# Designing a minibinder against the RelE toxin

The target is RelE, an addiction module toxin from Puniceicoccales, and the sequence used here may be a single domain of the protein.

Target sequence: MFTIYYDGEAETLIEELSAKARAEELNRDEKDLYRKIRKALQYLETNPRHPGLSSHEIDVLTEKYGVRIWESYLENKKAGARRMFWIYGPETKEITIVGIEKHPEPGRGFARVKLATKAIKRANDNQKRPKK

The site combines a helical patch around the target's Asp59, Val60, Glu63 and Lys64, a strand carrying Tyr73, and loops that include His56, Lys78 and Arg108. Facing it is a helical minibinder of 91 residues.

Starting binder: DEEFEELFKKLSDYDIEEIKKHLPKFIAKIDEVAKKSPELAIKGFRYLVADGVPKSWIKEELARRFGGDKEKLELHERYAKQAFEEVVAEQ

Backbone model:
Amino acid sequence: MFTIYYDGEAETLIEELSAKARAEELNRDEKDLYRKIRKALQYLETNPRHPGLSSHEIDVLTEKYGVRIWESYLENKKAGARRMFWIYGPETKEITIVGIEKHPEPGRGFARVKLATKAIKRANDNQKRPKK
Amino acid sequence: DEEFEELFKKLSDYDIEEIKKHLPKFIAKIDEVAKKSPELAIKGFRYLVADGVPKSWIKEELARRFGGDKEKLELHERYAKQAFEEVVAEQ
Repeated sequence: MFTIYYDGEAETLIEELSAKARAEELNRDEKDLYRKIRKALQYLETNPRHPGLSSHEIDVLTEKYGVRIWESYLENKKAGARRMFWIYGPETKEITIVGIEKHPEPGRGFARVKLATKAIKRANDNQKRPKK
Repeated sequence: DEEFEELFKKLSDYDIEEIKKHLPKFIAKIDEVAKKSPELAIKGFRYLVADGVPKSWIKEELARRFGGDKEKLELHERYAKQAFEEVVAEQ
């Protein structure tokens, strides 16, 4: 069981969608996105390897950010499936969401992916520090 | 090469499981263009890594396809390594 944290724009998006959900102000697209995010988070919390997530490491992002970057699908679409990016950590039994794709986009190169770095930096610092 | 570009543009139409099925086709095209242009071969590997194709899958397919030809295997592994480094160096 993992505790889920949110960083950067992913945190902002979740907070906005949650507030709109409570106020019954979500439009059709926002309802669909929020539902899919909530379902994916339930899976991540209990089993990051759940088949419905298709979780896999993105080697290019791992190299760029210095910690293992995972991608999970929010939906079962071939082209333009929206994605969620996350890391284990920064501490044991934690998962931090560092990016959420709000709009489906075919042809994604990972050069365009901008991830939240607060938790990544902390996780990176943990892994690079000499043992005391 | 228009045929090369059209094939690799379609990469984004696949989810990760479909990419696994189609990876041999992409590697075959890279091998084809490598005969005329190392730069095109490297560009093909750049498409693969930039779209998130795992390095381990590329390595496995190269071994499967070129395992009987050590020189060709080493060449493609070198191109794949260069492509990875180039993609990482980009913003």

At the outset, binder Asp15 and Ile16 lie against target Tyr73, while Phe84, Val87 and Val88 on the binder's fifth helix cover target Val60. Each design adds replacements to the template, meaning the best design so far, and is compared with it. All structures and effects on binding described here come from computation, not experiment.

## Val49Ile and Val88Asn

Q: What happens with Val49Ile in the binder's third helix and Val88Asn in its fifth?

A: The pair is predicted to diminish binding sharply. Val49 only grazes target Val60, whereas Val88 rests on target Val60 and Glu63. Polar asparagine may suit that greasy contact poorly, but no reliable pose emerges to check this.

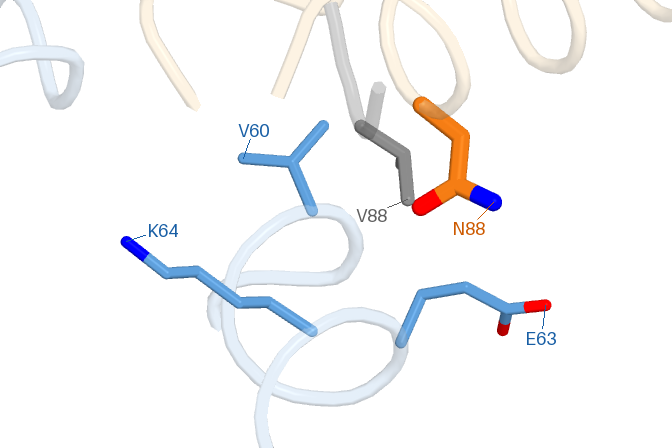
Binder Val88Asn by target Val60, Glu63 and Lys64, with the old side chain gray, the new one orange and target residues blue. These views use one predicted model apiece and draw its polar contacts as dashes; the text counts only contacts that most of the models share.

## Asp13Asn, Glu18Lys and Phe84Lys

Q: How does the binder fare with Asp13Asn, Glu18Lys and Phe84Lys, all shifts toward positive charge?

A: It is a far poorer predicted binder, with no dependable pose. In the template, Asp13 is marginal, Glu18 forms a salt bridge with target Lys78, and Phe84 covers target Asp59, Val60 and Glu63. Reversing the bridge's charge and removing the ring could both be costly.

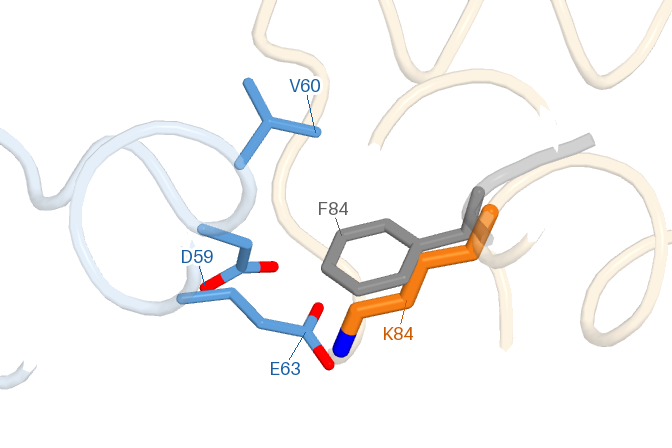
Binder Phe84Lys with target Asp59, Val60 and Glu63.

## Ala50Glu and Phe84Tyr

Q: What about Ala50Glu in the third helix, with Phe84Tyr adding a hydroxyl to the ring?

A: This design comes out behind in the prediction. The template's Ala50 makes a backbone-to-backbone hydrogen bond with target Phe110, and its Phe84 sits on the target's helical patch. The new pose is too uncertain to show what becomes of either contact.

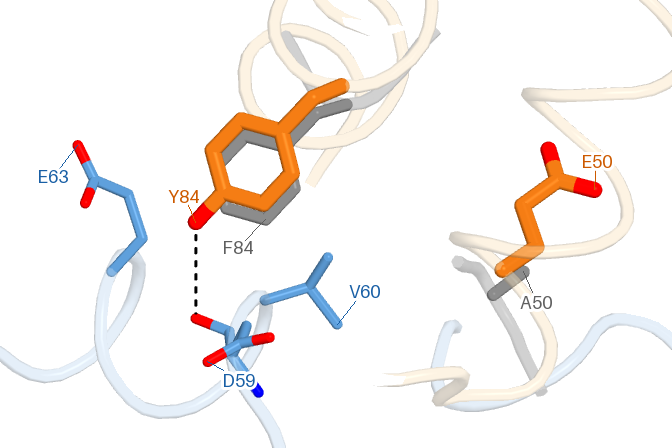
Binder Phe84Tyr and Ala50Glu, shown with target Asp59, Val60 and Glu63.

## Asp15Met and Phe84Met

Q: What do two methionines, Asp15Met in a loop and Phe84Met in the fifth helix, do?

A: Predicted binding is about unchanged, so the template stays. Met15 keeps aspartate's contact with target Tyr73 and also reaches Asn76 and Lys77. Met84 holds target Val60 but lets go of Asp59 and Glu63, and the latter now pairs with binder Lys55. Gains and losses may cancel.

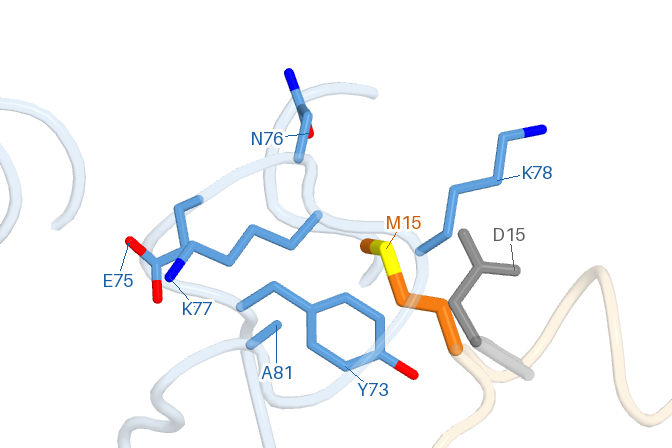
Binder Asp15Met near target Tyr73, Asn76, Lys77 and Lys78.

## Ile16Thr and Pro54Asn

Q: How do the polar replacements Ile16Thr, in the second helix, and Pro54Asn, in a loop, perform?

A: The design is predicted to bind more weakly. Ile16 nestles against target His56 and Tyr73, and hydrogen bonds to Tyr73 through the backbone. Thr16 gains a hydrogen bond to His56 but loses Tyr73. Asn54, unlike the barely engaged proline, bonds to the target backbone at Glu57 and Asp59, while binder Lys55 stops packing there. The new bonds apparently do not repay the lost packing.

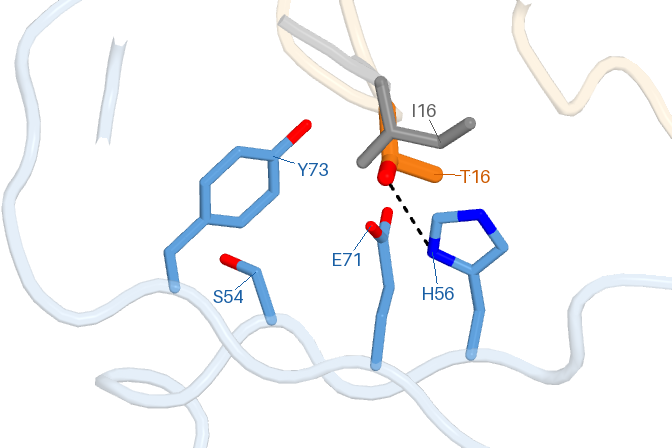
Binder Ile16Thr beside target His56 and Tyr73.

## Asp15Asn, Val49Thr and Gln91Glu

Q: What follows from three replacements that preserve shape, Asp15Asn, Val49Thr and, at the binder's tip, Gln91Glu?

A: They are predicted to boost binding, and all three enter the template. The contacts do little to explain it. Asn15 lies on target Tyr73 as before, Thr49 still just brushes target Val60, and residue 91 remains peripheral, now near target Lys114 instead of Lys64.

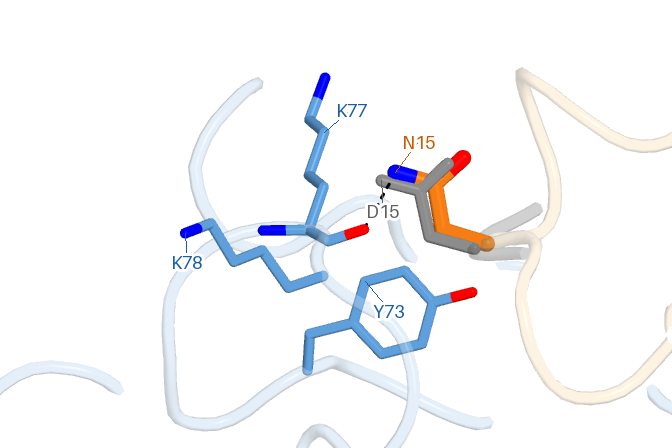
Binder Asp15Asn with target Tyr73, Lys77 and Lys78.

## Asp51Met and Phe84His

Q: How does the new template respond to Asp51Met in the third helix, plus a smaller, polar ring from Phe84His?

A: The changes are predicted to destabilize the complex. Residue 51 hardly meets the target in either form. His84 hydrogen bonds to target Glu63 but abandons Asp59 and Val60, and binder Lys55 trades its packing on Asp59 for a salt bridge to Glu63. Losing hydrophobic cover over Val60 is a plausible cost.

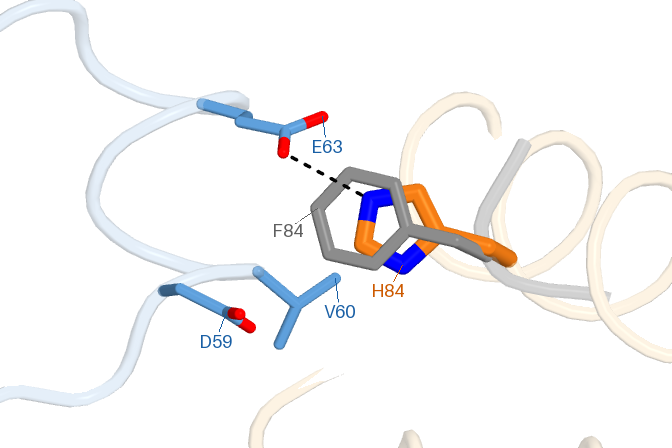
Binder Phe84His facing target Asp59, Val60 and Glu63.

## Asp13Glu and Ile16Leu

Q: What is the effect of the conservative pair Asp13Glu and Ile16Leu?

A: The result is a poorer predicted binder. Residue 13, in the first helix, still only skims target Ala79. Leu16 retains target His56 and the backbone bond to Tyr73, but packs against Arg108 in place of Tyr73. Side-chain shape may therefore matter here as well as hydrophobicity.

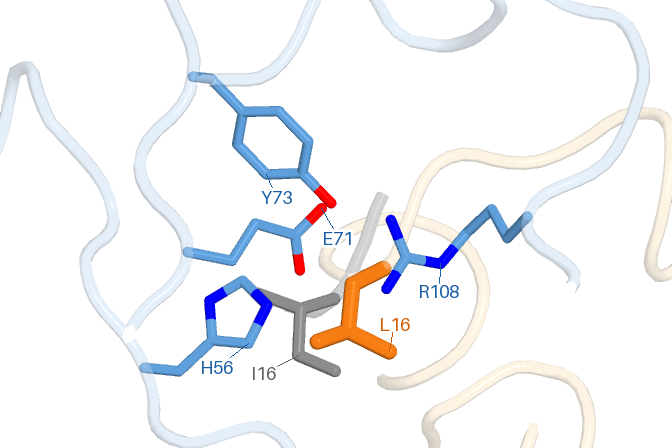
Binder Ile16Leu among target His56, Tyr73 and Arg108.

## Ala50Glu and Phe84Tyr on the current template

Q: What do Ala50Glu and Phe84Tyr do in a binder carrying Asn15, Thr49 and Glu91?

A: Again they are predicted to diminish binding, this time with a readable pose. Glu50 forms a salt bridge with target Arg108 but loses the backbone bond to Phe110. Tyr84 keeps target Val60 and Glu63 and hydrogen bonds to Glu63 and the Asp59 backbone, while both it and binder Lys55 stop packing on Asp59. Polar groups must shed water to pair up, which may limit their benefit.

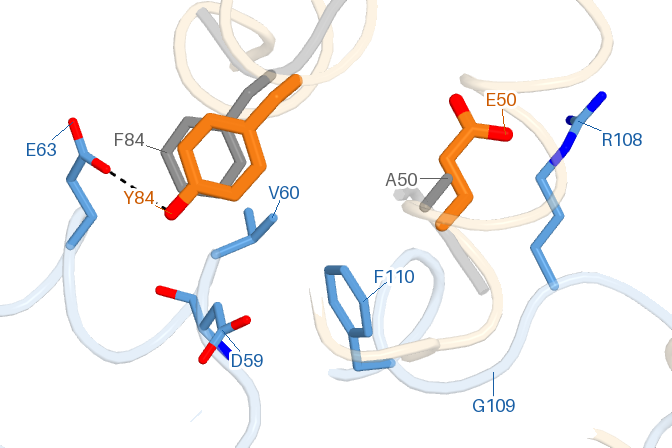
Binder Phe84Tyr and Ala50Glu with target Asp59, Val60, Glu63, Arg108 and Phe110.

## Val88Ile and Glu90Leu

Q: What comes of making the binder's tail greasier with Val88Ile and Glu90Leu?

A: Predicted binding weakens. Ile88 meets target Val60 and Glu63 just as valine does, so its extra carbon finds no new partner. Leu90 has no lasting contact, whereas Glu90 makes a backbone hydrogen bond with target Lys64. That loss may contribute.

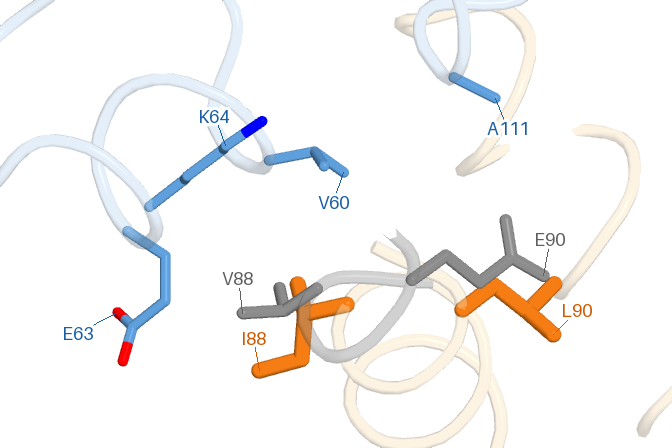
Binder Val88Ile and Glu90Leu near target Val60, Glu63, Lys64 and Ala111.

## Glu90Lys and Glu91Gln

Q: What if Glu90Lys and Glu91Gln remove the tail's last two acidic side chains?

A: The design comes out about level in the prediction, and the template stands. The pose shifts. Lys90 loses the bond to target Lys64, but Gln91, unlike the loosely placed glutamate, settles on target Val60 and hydrogen bonds to its backbone. One attachment seems able to substitute for the other.

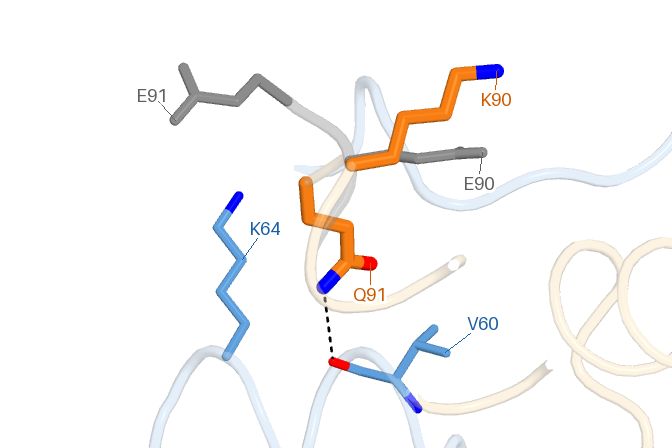
Binder Glu91Gln and Glu90Lys by target Val60 and Lys64, with the old binder laid onto the new pose.

## Asn15Arg and Glu17Asn

Q: How do Asn15Arg in the loop and Glu17Asn in the adjoining helix play out?

A: This design is predicted to bind much more tightly and becomes the template. Where Asn15 packs only on target Tyr73, Arg15 extends along Tyr73, Asn76 and Lys78 and hydrogen bonds to the Glu75 backbone. Residue 17 stays at the fringe of target Ser54, and binder Ser12 gains a bond to the target's Gly107 backbone. Arginine's long stem and hydrogen-bonding tip are the likeliest explanation, though Asn17 may help.

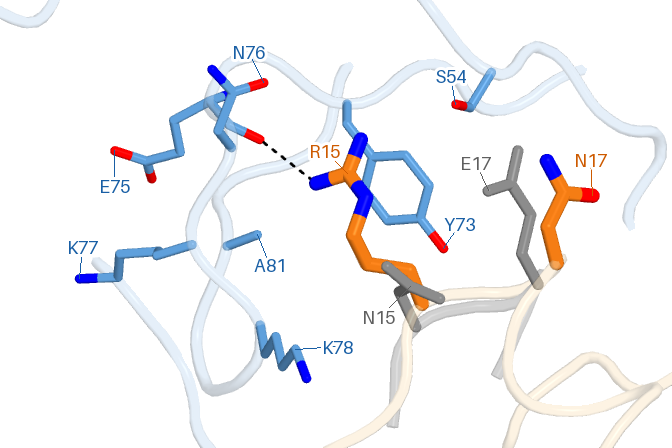
Binder Asn15Arg and Glu17Asn with target Ser54, Tyr73, Glu75, Asn76 and Lys78.

## Arg15Asp, Ile16Pro and Glu91Gln

Q: What happens when Arg15Asp and Glu91Gln restore starting residues alongside Ile16Pro?

A: The design falls far behind in the prediction. Short Asp15 loses target Tyr73 and Glu75. Pro16 still touches Tyr73 but loses His56 and the backbone bond, perhaps because proline has no amide hydrogen. The bonds from binder Ser12 and Glu90 also vanish. New contacts, including Gln91 on target Lys64 and a salt bridge from binder Asp51 to target Arg108, do not compensate.

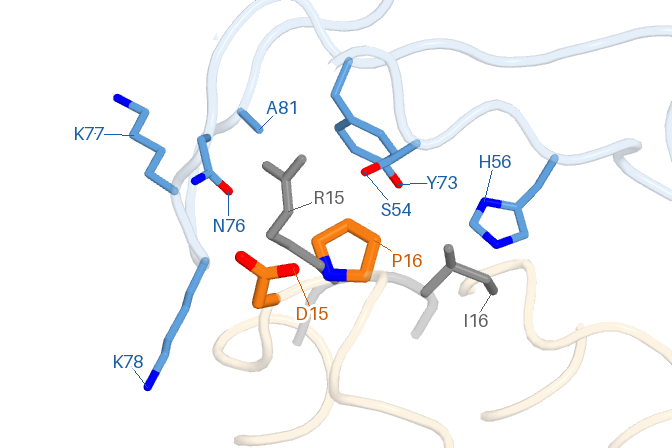
Binder Arg15Asp and Ile16Pro near target His56, Tyr73, Asn76 and Lys78.

## Arg15Val and Val87Tyr

Q: How about a shorter side chain from Arg15Val and a larger one from Val87Tyr in the fifth helix?

A: Together they are predicted to destabilize the complex greatly. Val15 keeps target Tyr73 and Lys78 but misses Asn76 and the Glu75 backbone. Tyr87 stays on target Val60 and swaps packing on Ala111 for bonds to the Phe110 and Ala111 backbone, while binder Glu90 releases target Lys64. Lost reach and added bulk could each contribute.

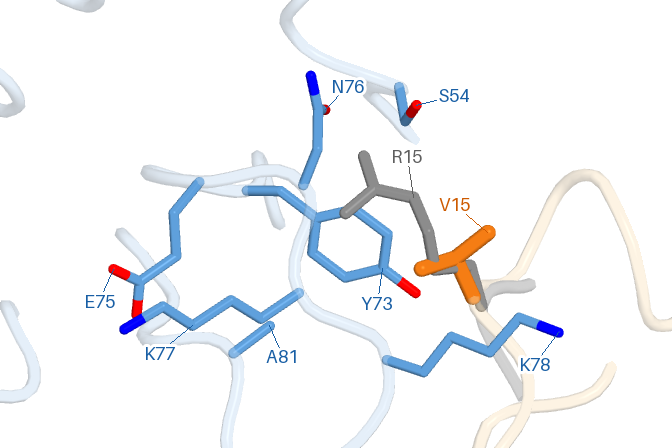
Binder Arg15Val with target Tyr73, Glu75, Asn76 and Lys78.

## Ile16Val and Glu90Ala

Q: What does trimming side chains with Ile16Val and Glu90Ala do?

A: It yields a much poorer predicted binder. Both positions keep their backbone bonds, but Val16 no longer packs on target Tyr73, nor Ala90 on target Ala111. Binder Ser12 loses its bond too. As with threonine and leucine, losing side-chain contact between residue 16 and Tyr73 accompanies weaker predicted binding.

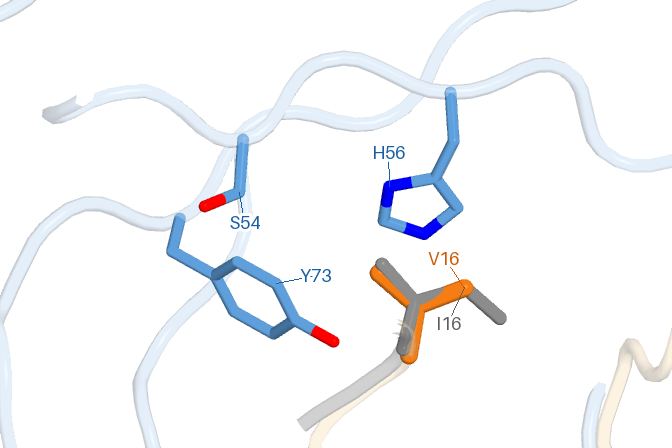
Binder Ile16Val beside target Ser54, His56 and Tyr73.

## Asp13Glu, Arg15Asn and Lys55Arg

Q: Where do Asp13Glu, Arg15Asn and, in the fourth helix, Lys55Arg leave the binder?

A: They leave it behind the template in the prediction. Glu13 remains marginal, and Arg55 holds target Asp59 as lysine does. Asn15 touches target Tyr73 and bonds to the Lys77 and Lys78 backbone, but gives up Asn76 and Glu75, and binder Ser12 again loses its bond. This supports a role for Arg15 without isolating it.

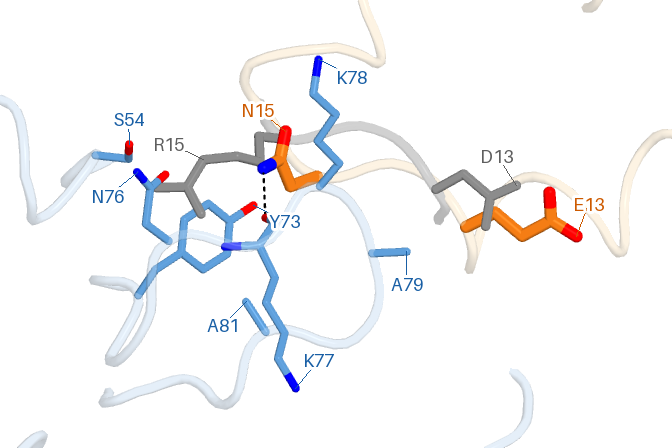
Binder Arg15Asn and Asp13Glu with target Tyr73, Asn76, Lys77, Lys78 and Ala79.

## Glu18Arg, Ala50Ser and Asp51Glu

Q: What results from Glu18Arg in the second helix, combined with Ala50Ser and Asp51Glu in the third?

A: The trio is predicted to diminish binding. Ser50 preserves the backbone bond to target Phe110 and residue 51 stays peripheral, although binder Ser12 loses its bond. Arg18 turns the salt bridge with target Lys78 into a close meeting of positive charges, making repulsion the most evident suspect.

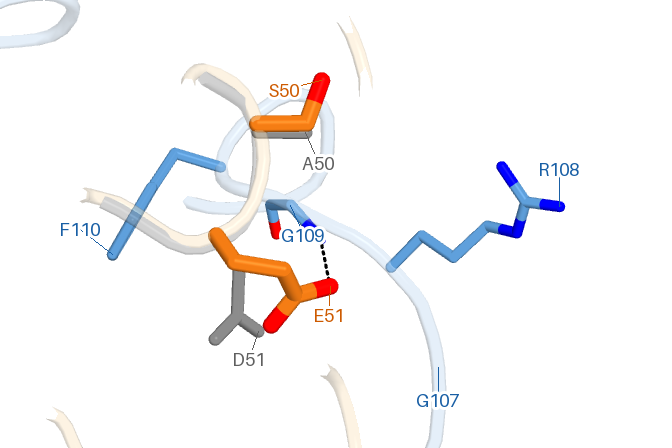
Binder Ala50Ser and Asp51Glu along target Gly107, Arg108, Gly109 and Phe110.

## Asp51Glu, Lys55His and Val87Thr

Q: How does the interface take Asp51Glu, Lys55His and Val87Thr?

A: Predicted binding is essentially unchanged, and the template is kept. Glu51 makes only glancing contacts, His55 keeps the backbone bond to target Asp59 without the packing, and Thr87 holds target Val60 but not Ala111. Ser12 loses its bond, but binder Arg15, Thr49 and Val88 pick up target Ser54, Val60 and Lys64 respectively, perhaps evening things out.

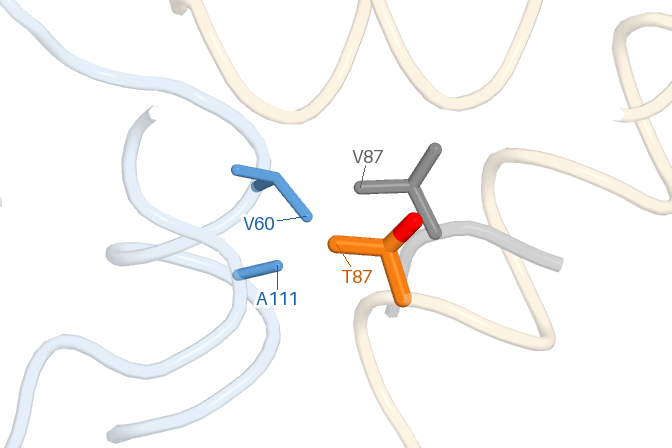
Binder Val87Thr next to target Val60 and Ala111.

## Ser12Pro, Asp13Asn and Glu90Gln

Q: What do Ser12Pro and Asp13Asn in the first helix do together with Glu90Gln?

A: The design is predicted to bind far more weakly. Pro12 lies against target Pro106, Gly107 and Arg108 without serine's hydrogen bond, and may strain its own helix. Gln90 loosens its hold on target Lys64 and Ala111. Asn13 settling on target Ala79 and binder Asp51 bridging to target Arg108 do not make up the difference.

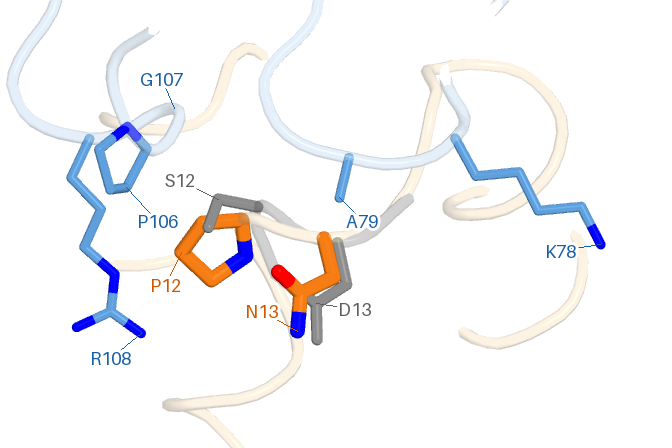
Binder Ser12Pro and Asp13Asn near target Lys78, Ala79, Pro106, Gly107 and Arg108.

## What this target wants from a binder

The best design overall comes from the Asn15Arg and Glu17Asn step, and differs from the start by Asp15Arg, Glu17Asn, Val49Thr and Gln91Glu. It is a far better predicted binder than the starting design, with a confidently modelled interface.

Final binder: DEEFEELFKKLSDYRINEIKKHLPKFIAKIDEVAKKSPELAIKGFRYLTADGVPKSWIKEELARRFGGDKEKLELHERYAKQAFEEVVAEE

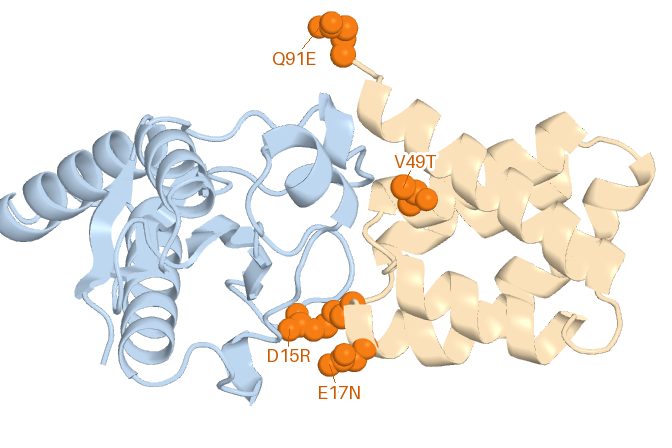
The final complex, with the target pale blue, the binder pale orange and side chains that differ from the start as orange spheres.

Because every design combines replacements, preferences at single positions are inferences. Around target Tyr73, the predictions favor a long, hydrogen-bonding arginine at binder position 15, isoleucine at 16 to span target His56 and Tyr73, and an acid at 18 opposite target Lys78.

Over target Val60, they favor hydrophobic side chains at binder positions 84, 87 and 88. Phenylalanine, valine and valine serve there, with Met84 and Thr87 tolerated in the combinations tried. Binder Ser12, Ala50, Lys55 and Glu90 add hydrogen bonds involving the backbone, to target Gly107, Phe110, Asp59 and Lys64 respectively.

The predictions argue against a positive charge at binder position 18, polar replacements at 84, proline at 12, and even close substitutes for Ile16. They also warn against giving up snug packing for extra hydrogen bonds or salt bridges, a trade that repeatedly accompanies weaker predicted binding.